# Side-chain choices in a minibinder for bacterial 3-dehydroquinate dehydratase

Target, bacterial 3-dehydroquinate dehydratase: MKIAIVNGPNMNLLGLRETGIYGTVTWKQIEDRLNKLAGEWQVDVLFFQSNHEGEIVDFIQQQLHALDGVVINPAGFSKTGYSILDALTAVGIPYVEVHMSNIFERGGWHAESIFFANAVGHVIGLKANVYELGLRGIMQHVKEQRTSISGKEWRTGAH

Starting 72-residue minibinder: QKSSYDIVVALFLKDDKAKLYSLWIQFGDEVVESKRPLSEKEAKKFAKKSAKDKGYSQKTAVKLLEYLLEEQ

In silico complex, binder last:
Amino acid sequence: MKIAIVNGPNMNLLGLRETGIYGTVTWKQIEDRLNKLAGEWQVDVLFFQSNHEGEIVDFIQQQLHALDGVVINPAGFSKTGYSILDALTAVGIPYVEVHMSNIFERGGWHAESIFFANAVGHVIGLKANVYELGLRGIMQHVKEQRTSISGKEWRTGAH
Amino acid sequence: QKSSYDIVVALFLKDDKAKLYSLWIQFGDEVVESKRPLSEKEAKKFAKKSAKDKGYSQKTAVKLLEYLLEEQ
């Protein structure tokens, strides 16, 4: 099983700016934690981040034959990344959408994501633990599909 | 003093027509999961009770869930 963890704009700056919102945990520390879990859970995890919508599209297309699922934090592309959404849905790769939310701000900052409707699940929290639970969630979804292709159909896209 | 920083909510749509969900909540290092698909109302009750039982903010757990349900 191979899962990609995909980050949109500015996620490479995690832990370097706005530390009061997200704390001091860097993206490298999150990757290290997720790599440890991947080893324990016997899953291949691939990481990709870009500030460029087209690079994320190209990455998804290049991994078409290898990926079983995606954990995506669209970040700044949440309302505009239609080409990324198209790539995910056209190739039929299941994905979990994750968000790090600052619930201390006035109202929601993330009311509307174009990724919401087609995701197999959603994860929200204040910290990078969203990726951990997102990875667990997409793995379980992929395993259920492999064992129940015709029997226990739920919401898996166009089945 | 346990805080919202240690709460993560995951919501998986299990029946789109009936609006039933699988709900997972991480409190620190522990994950609590629903044992059956839940309605929106049942999911809010589960989040509130689970947070109380684990000594975490009920308000924060429910607010995070409400963000995922598209309702505030």
């Amino acid at each position: 099983m191979k899962i990609a963890i995909v980050n949109g704009p500015n996620m490479n700056l995690l832990g370097l700016r706005e530390t009061g919102i997200y704390g001091t945990v860097t993206w490298k520390q999150i990757e290290d934690r997720l790599n440890k879990l991947a080893g324990e859970w016997q899953v291949d995890v691939l990481f990709f981040q870009s500030n460029h919508e087209g690079e994320i599209v190209d990455f998804i297309q290049q991994q078409l034959h290898a990926l079983d699922g995606v954990v995506i934090n669209p970040a700044g592309f949440s309302k505009t990344g239609y080409s990324i959404l198209d790539a995910l849905t056209a190739v039929g790769i299941p994905y979990v959408e994750v968000h790090m939310s600052n619930i201390f701000e006035r109202g929601g900052w993330h009311a509307e994501s174009i990724f919401f409707a087609n995701a197999v699940g959603h994860v929200i929290g204040l910290k990078a633990n969203v990726y951990e639970l997102g990875l667990r969630g997409i793995m379980q979804h992929v395993k259920e599909q492999r064992t129940s292709i015709s029997g226990k159909e739920w919401r898996t896209g166009a089945h | 003093q346990k805080s919202s920083y240690d709460i993560v909510v995951a919501l998986f749509l299990k029946d789109d027509k009936a609006k039933l969900y699988s709900l997972w909540i991480q409190f620190g290092d522990e994950v609590v999961e629903s044992k059956r698909p839940l309605s929106e109302k049942e999911a809010k009750k589960f989040a509130k009770k689970s947070a109380k039982d684990k000594g975490y903010s009920q308000k924060t757990a429910v607010k995070l869930l409400e963000y995922l349900l598209e309702e505030q």

The site centred on a target strand whose His122 and Ile124 formed backbone hydrogen bonds with the binder's first strand. On one side, the binder's sheet covered the target helix bearing Leu133 and Arg136. On the other, the binder's second helix lay against target loop residues Ile103 and His110. All structures and binding outcomes here were predicted from modelled complexes, not measured.

## 1. Tyr67→Glu

Tyr67, on the binder's second helix, rested against target Ile103, His110 and Ile124. Glutamate was predicted to destabilize the complex severely, and the starting design remained the incumbent. No reliable pose emerged, probably because a charged group was a poor substitute for a ring beside two isoleucines.

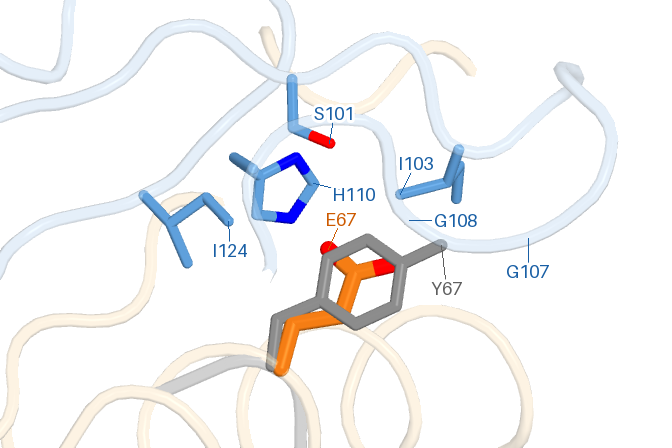
Tyr67→Glu overlaid on the earlier pose, with the old side chain gray, the new one orange, and target residues including Ile103, His110 and Ile124 blue. The close-ups each come from a single predicted structure, whose polar contacts are dashed; the description keeps to bonds found in a majority of the models.

## 2. Val9→Phe

In the binder's first strand, Val9 paired through its backbone with target Ile124. The phenylalanine candidate was predicted to bind more weakly and was dropped. The pairing survived, but binder Trp24 lost contact with target Leu133, suggesting that the bulkier residue altered how the sheet sat.

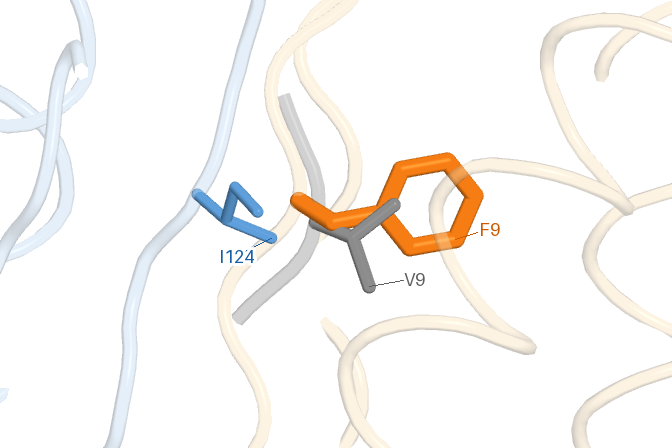
Val9→Phe beside target Ile124.

## 3. Ala10→Ile

The methyl group of binder Ala10, also in the first strand, nestled against target Val123 and Leu133. With isoleucine, the design was far less likely to bind, by the model, so alanine stayed. The binder could not be placed with confidence; there was probably too little room for a branched side chain.

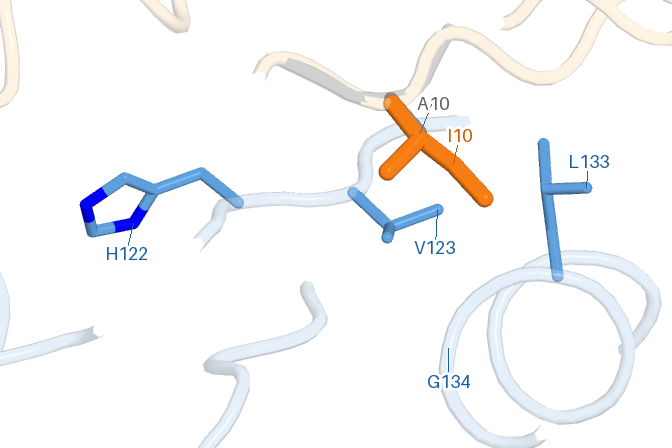
Ala10→Ile overlaid on the earlier pose, near target Val123 and Leu133.

## 4. Leu20→Gln

Leu20, on the binder's second strand, had no consistent contact with the target. Glutamine was far inferior by the score and was discarded. The model settled on no convincing arrangement. Interface contacts did not explain this, though the leucine may have supported the binder's own hydrophobic core.

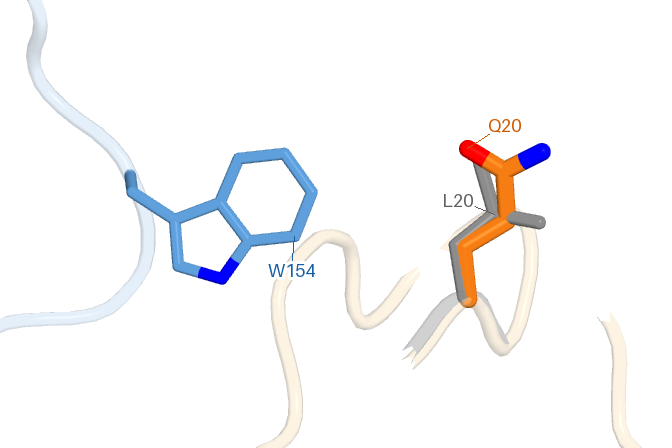
Leu20→Gln overlaid on the earlier pose, with target Trp154.

## 5. Lys14→Trp

Binder Lys14, in the first strand, formed a salt bridge with target Glu144. Tryptophan was predicted to weaken binding greatly, and lysine was retained. The pose became uncertain, which could reflect the lost charge pair, the difficulty of fitting a rigid indole, or both.

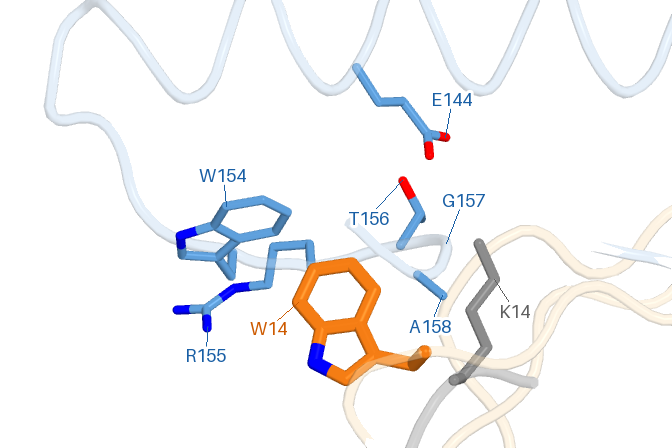
Lys14→Trp with target Glu144, Trp154 and Arg155.

## 6. Trp24→Ala

From the binder's second strand, Trp24 spread across target helix residues Leu133, Arg136, Gly137 and Gln140. Alanine was predicted to destabilize the complex and was not kept. It only grazed target Leu133. The broad ring presumably covered the shallow surface at the glycine in a way a methyl group could not.

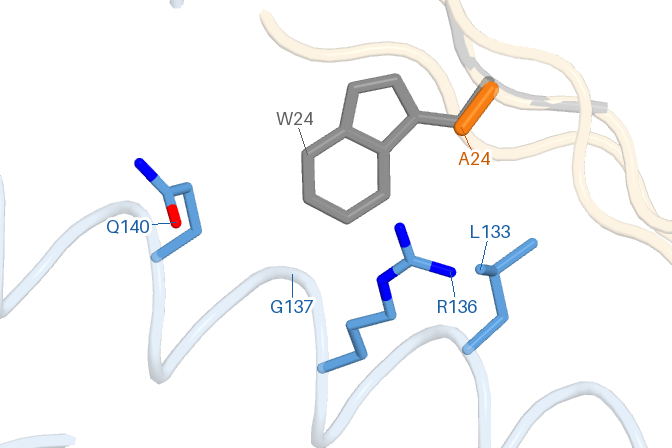
Trp24→Ala facing target Leu133, Arg136, Gly137 and Gln140.

## 7. Gln26→Met

Further along that strand, binder Gln26 only brushed target Asn129, Glu132 and Leu133. The methionine candidate was predicted to bind much more tightly and became the incumbent. Met26 settled firmly against those same residues, while binder Tyr5 gained contact with target Ile21. A flexible, nonpolar chain probably suited the leucine and its neighbours' carbon atoms better than an amide did.

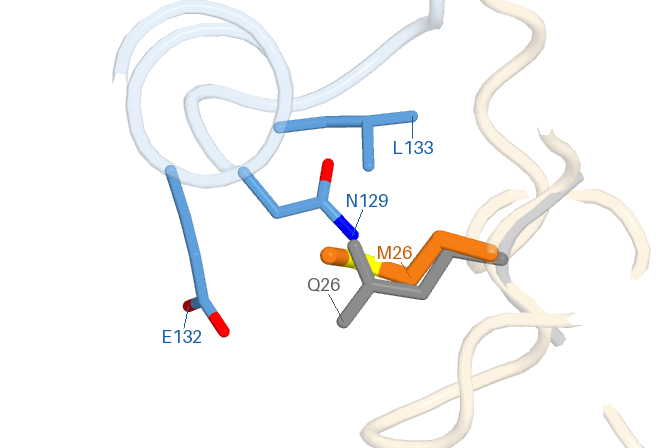
Gln26→Met against target Asn129, Glu132 and Leu133.

## 8. Met26→Tyr + Val31→Gln + Tyr67→Leu

In the incumbent, Met26 contacted target Asn129, Glu132 and Leu133; third-strand Val31 met target Leu133 and Arg136; and Tyr67 touched target Ile103, Trp109, His110 and Ile124. The combination was far inferior by the score, and none of it was carried forward.

Binder Tyr26 hydrogen-bonded to target Glu132 and kept the other neighbours. Binder Gln31 hydrogen-bonded to target Arg136 but left Leu133, while binder Leu67 no longer reached target Trp109. Elsewhere, binder Phe12 gained target Val96, and binder Tyr5 and Gln72 lost target Ile21 and Phe116, respectively. The new hydrogen bonds may not have repaid the lost packing, but no single mutation could be blamed.

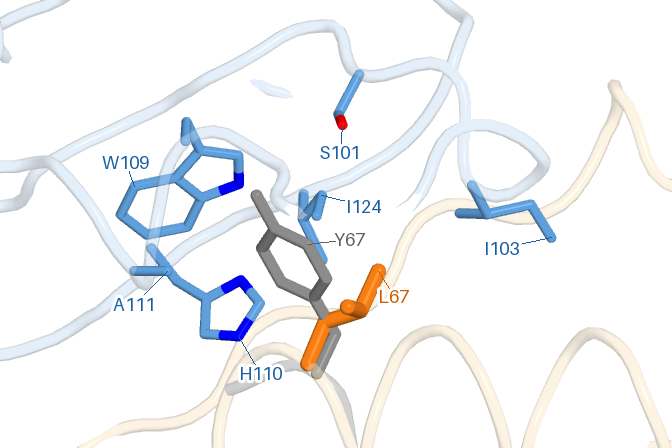
Tyr67→Leu among target Ile103, Trp109, His110 and Ile124.

## 9. Tyr56→Phe

Tyr56 sat in a binder loop without lasting target contact. Removing its hydroxyl was predicted to weaken binding sharply, so the incumbent stood. Phenylalanine did not engage the target either, and binder Tyr5 lost target Ile21. That hardly explained so large an effect; perhaps the hydroxyl had secured the loop internally.

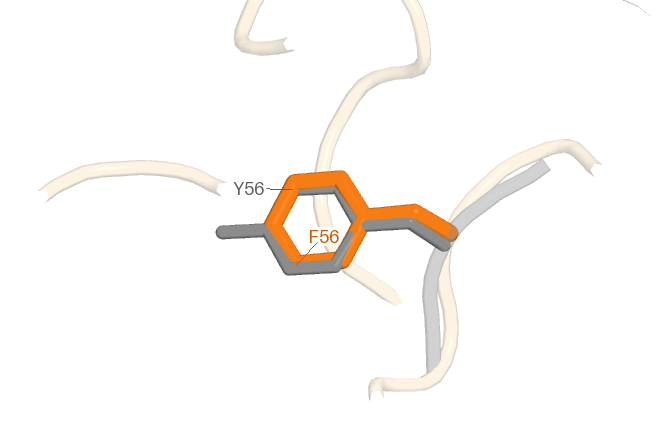
Tyr56→Phe, with no target residue close enough to be drawn.

## 10. Ala10→Tyr

This mutation returned to binder Ala10, next to target Val123 and Leu133. Tyrosine made the design much less likely to bind, by the model, and was rejected. As with isoleucine, no dependable pose was found. Similar results from branched and aromatic residues pointed to a size limit.

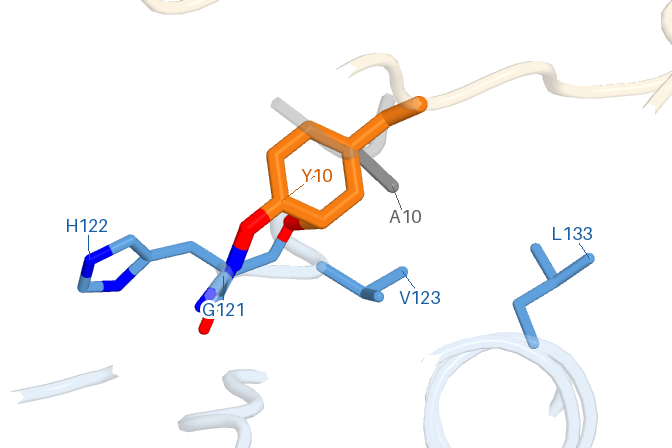
Ala10→Tyr near target Gly121, His122, Val123 and Leu133.

## 11. Lys63→Phe

Lys63, on the binder's second helix, leaned on target Ile103 and Phe104. Phenylalanine was predicted to destabilize the complex greatly, leaving the incumbent unchanged. The binder's placement became unreliable. Lysine may have suited this hydrophobic edge because its flexible carbon chain could pack while its charged tip stayed in water.

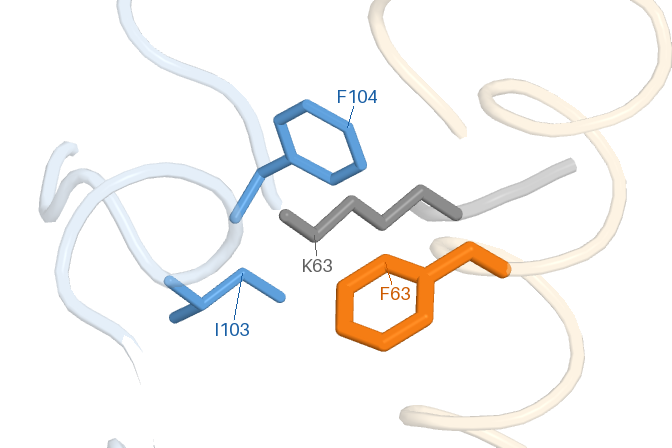
Lys63→Phe beside target Ile103 and Phe104.

## 12. Asp6→Asn

Asp6, in the loop before the binder's first strand, made a salt bridge with target Lys127. The asparagine candidate was predicted to bind far more weakly and was set aside. It yielded no well-defined complex. Since asparagine is similar in shape but neutral, the negative charge was probably what mattered.

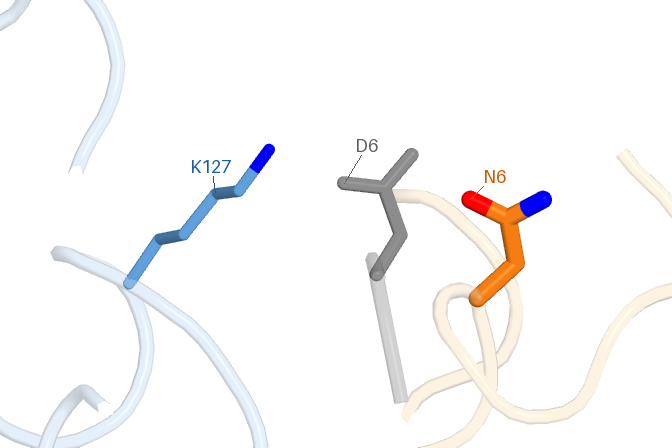
Asp6→Asn with target Lys127.

## 13. Val9→Ala

Here alanine replaced binder Val9, the backbone partner of target Ile124. The result was far inferior by the score, and valine stayed. The hydrogen bonding persisted, so contacts alone offered no explanation. Valine favors strand geometry, phenylalanine somewhat less and alanine much less, which could account for both results at this position.

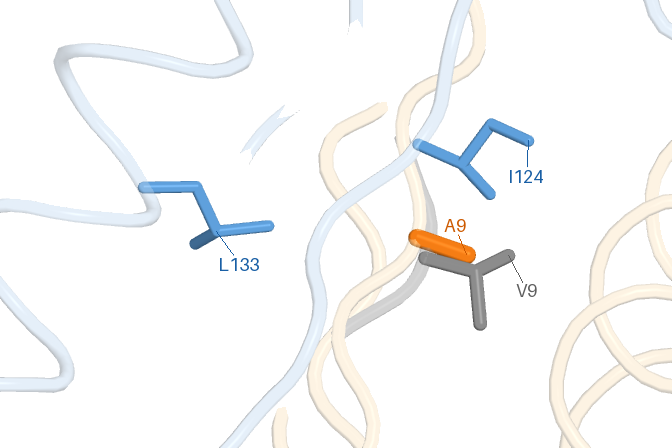
Val9→Ala near target Ile124 and Leu133.

## 14. Leu13→Pro

Late in the binder's first strand, Leu13 made only glancing contact with target Val120. Proline was predicted to strengthen binding and joined Met26 in the incumbent. It lay against target His122, although binder Tyr5 lost target Ile21 and binder Met26 lost target Glu132. Proline often disrupts strands, but here, beyond the residues paired with the target, it may have fixed a useful backbone bend.

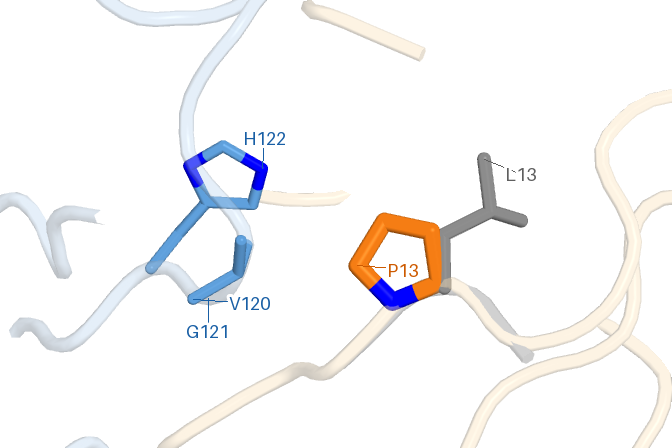
Leu13→Pro alongside target Val120, Gly121 and His122.

## 15. Tyr5→Asn

At this stage, binder loop residue Tyr5 rested on target Leu126 and Lys127. Asparagine left predicted binding about the same, and the incumbent kept its tyrosine. The smaller side chain only skimmed those residues, suggesting that the ring's packing contributed little.

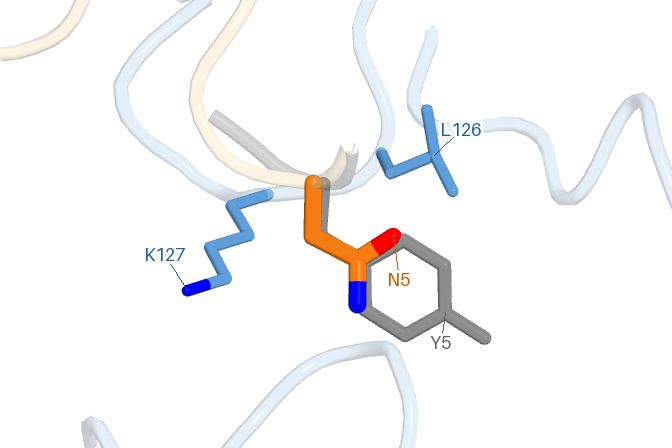
Tyr5→Asn beside target Leu126 and Lys127.

## 16. Val8→Ala + Leu23→Ile + Glu71→Arg

In the binder, first-strand Val8 touched target Asn129, Val130 and Leu133, while second-strand Leu23 had no regular target partner. Glu71, on the binder's second helix, met target Ala111 and Phe116 and hydrogen-bonded to the backbone of target Glu112. Together, the mutations were predicted to stabilize the complex, and all were carried forward.

Binder Ala8 retained only target Val130, binder Ile23 stayed out of the interface, and binder Arg71 lay against target Trp109 and Phe116. Binder Asp6 added a backbone hydrogen bond to target Asn129, while binder Tyr5 and Met26 regained target Ile21 and Glu132, respectively. Binder Ala10 lost target Val123, and binder Pro13 lost target His122. Arginine's compatibility with aromatic rings or a small reseating of the sheet might have helped, but the effects were not separated.

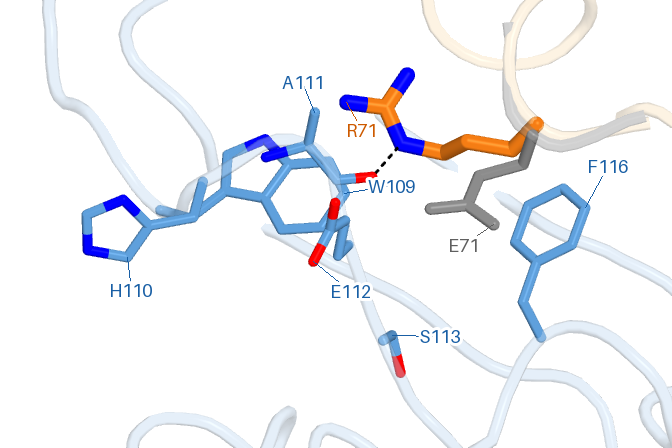
Glu71→Arg among target Trp109, Ala111, Glu112 and Phe116.

## 17. Asp6→Arg

Binder Asp6 now had both its salt bridge to target Lys127 and a backbone hydrogen bond to target Asn129. Arginine was predicted to weaken binding drastically and was rejected. It found no stable partner, and the pose shifted: binder Tyr5 lost target Ile21 and Leu126, and binder Gln72 lost target Phe116. Together with the asparagine result, this suggested a need for negative charge opposite the lysine.

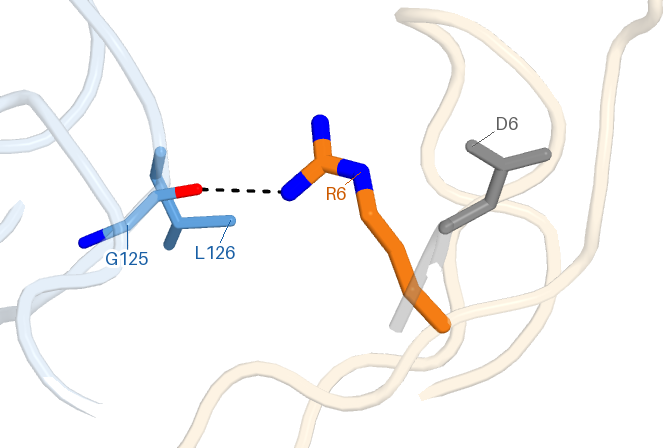
Asp6→Arg near target Gly125 and Leu126, with the old binder overlaid on the new pose.

## The best design and what the predictions favor

Best overall was candidate 16: QKSSYDIAVALFPKDDKAKLYSIWIMFGDEVVESKRPLSEKEAKKFAKKSAKDKGYSQKTAVKLLEYLLERQ

It carried Val8→Ala + Leu13→Pro + Leu23→Ile + Gln26→Met + Glu71→Arg. Its interface was modelled with confidence, and it was predicted to bind much more tightly than the starting design.

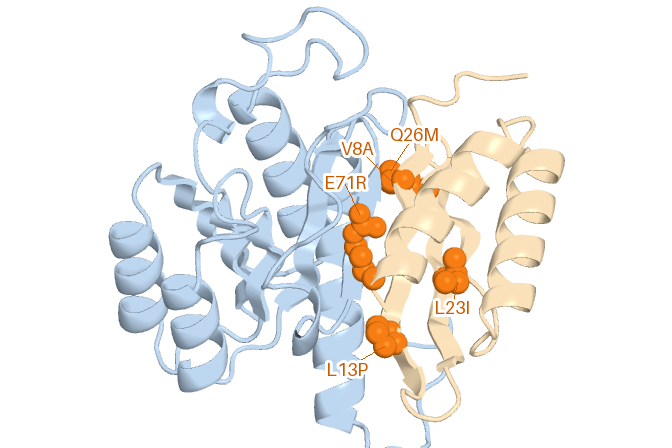
The final complex, with the target pale blue, the binder pale orange and side chains that differ from the start as orange spheres.

The predictions favor a binder strand paired through positions 9 and 11 with target Ile124 and His122. Along it, they prefer strand-forming Val9, small Ala10 and, beyond the pairing, Pro13. In the preceding binder loop, they favor acidic Asp6 opposite target Lys127.

Over the target helix around Leu133, the preference is for broad nonpolar coverage from binder Trp24 and Met26. Against the target loops, it is for flexible Lys63 and aromatic Tyr67 on the binder's second helix. Binder Ala8, Ile23 and Arg71 are supported only as a set, while position 5 appears tolerant.

The changes to avoid in the binder, by these predictions, are adding bulk at 10, neutralizing or reversing the charge at 6, trimming 24, placing an acid at 67, and swapping Lys14 or Lys63 for an aromatic residue. Binder Leu20 and Tyr56 also appear worth preserving, even though neither consistently touched the target.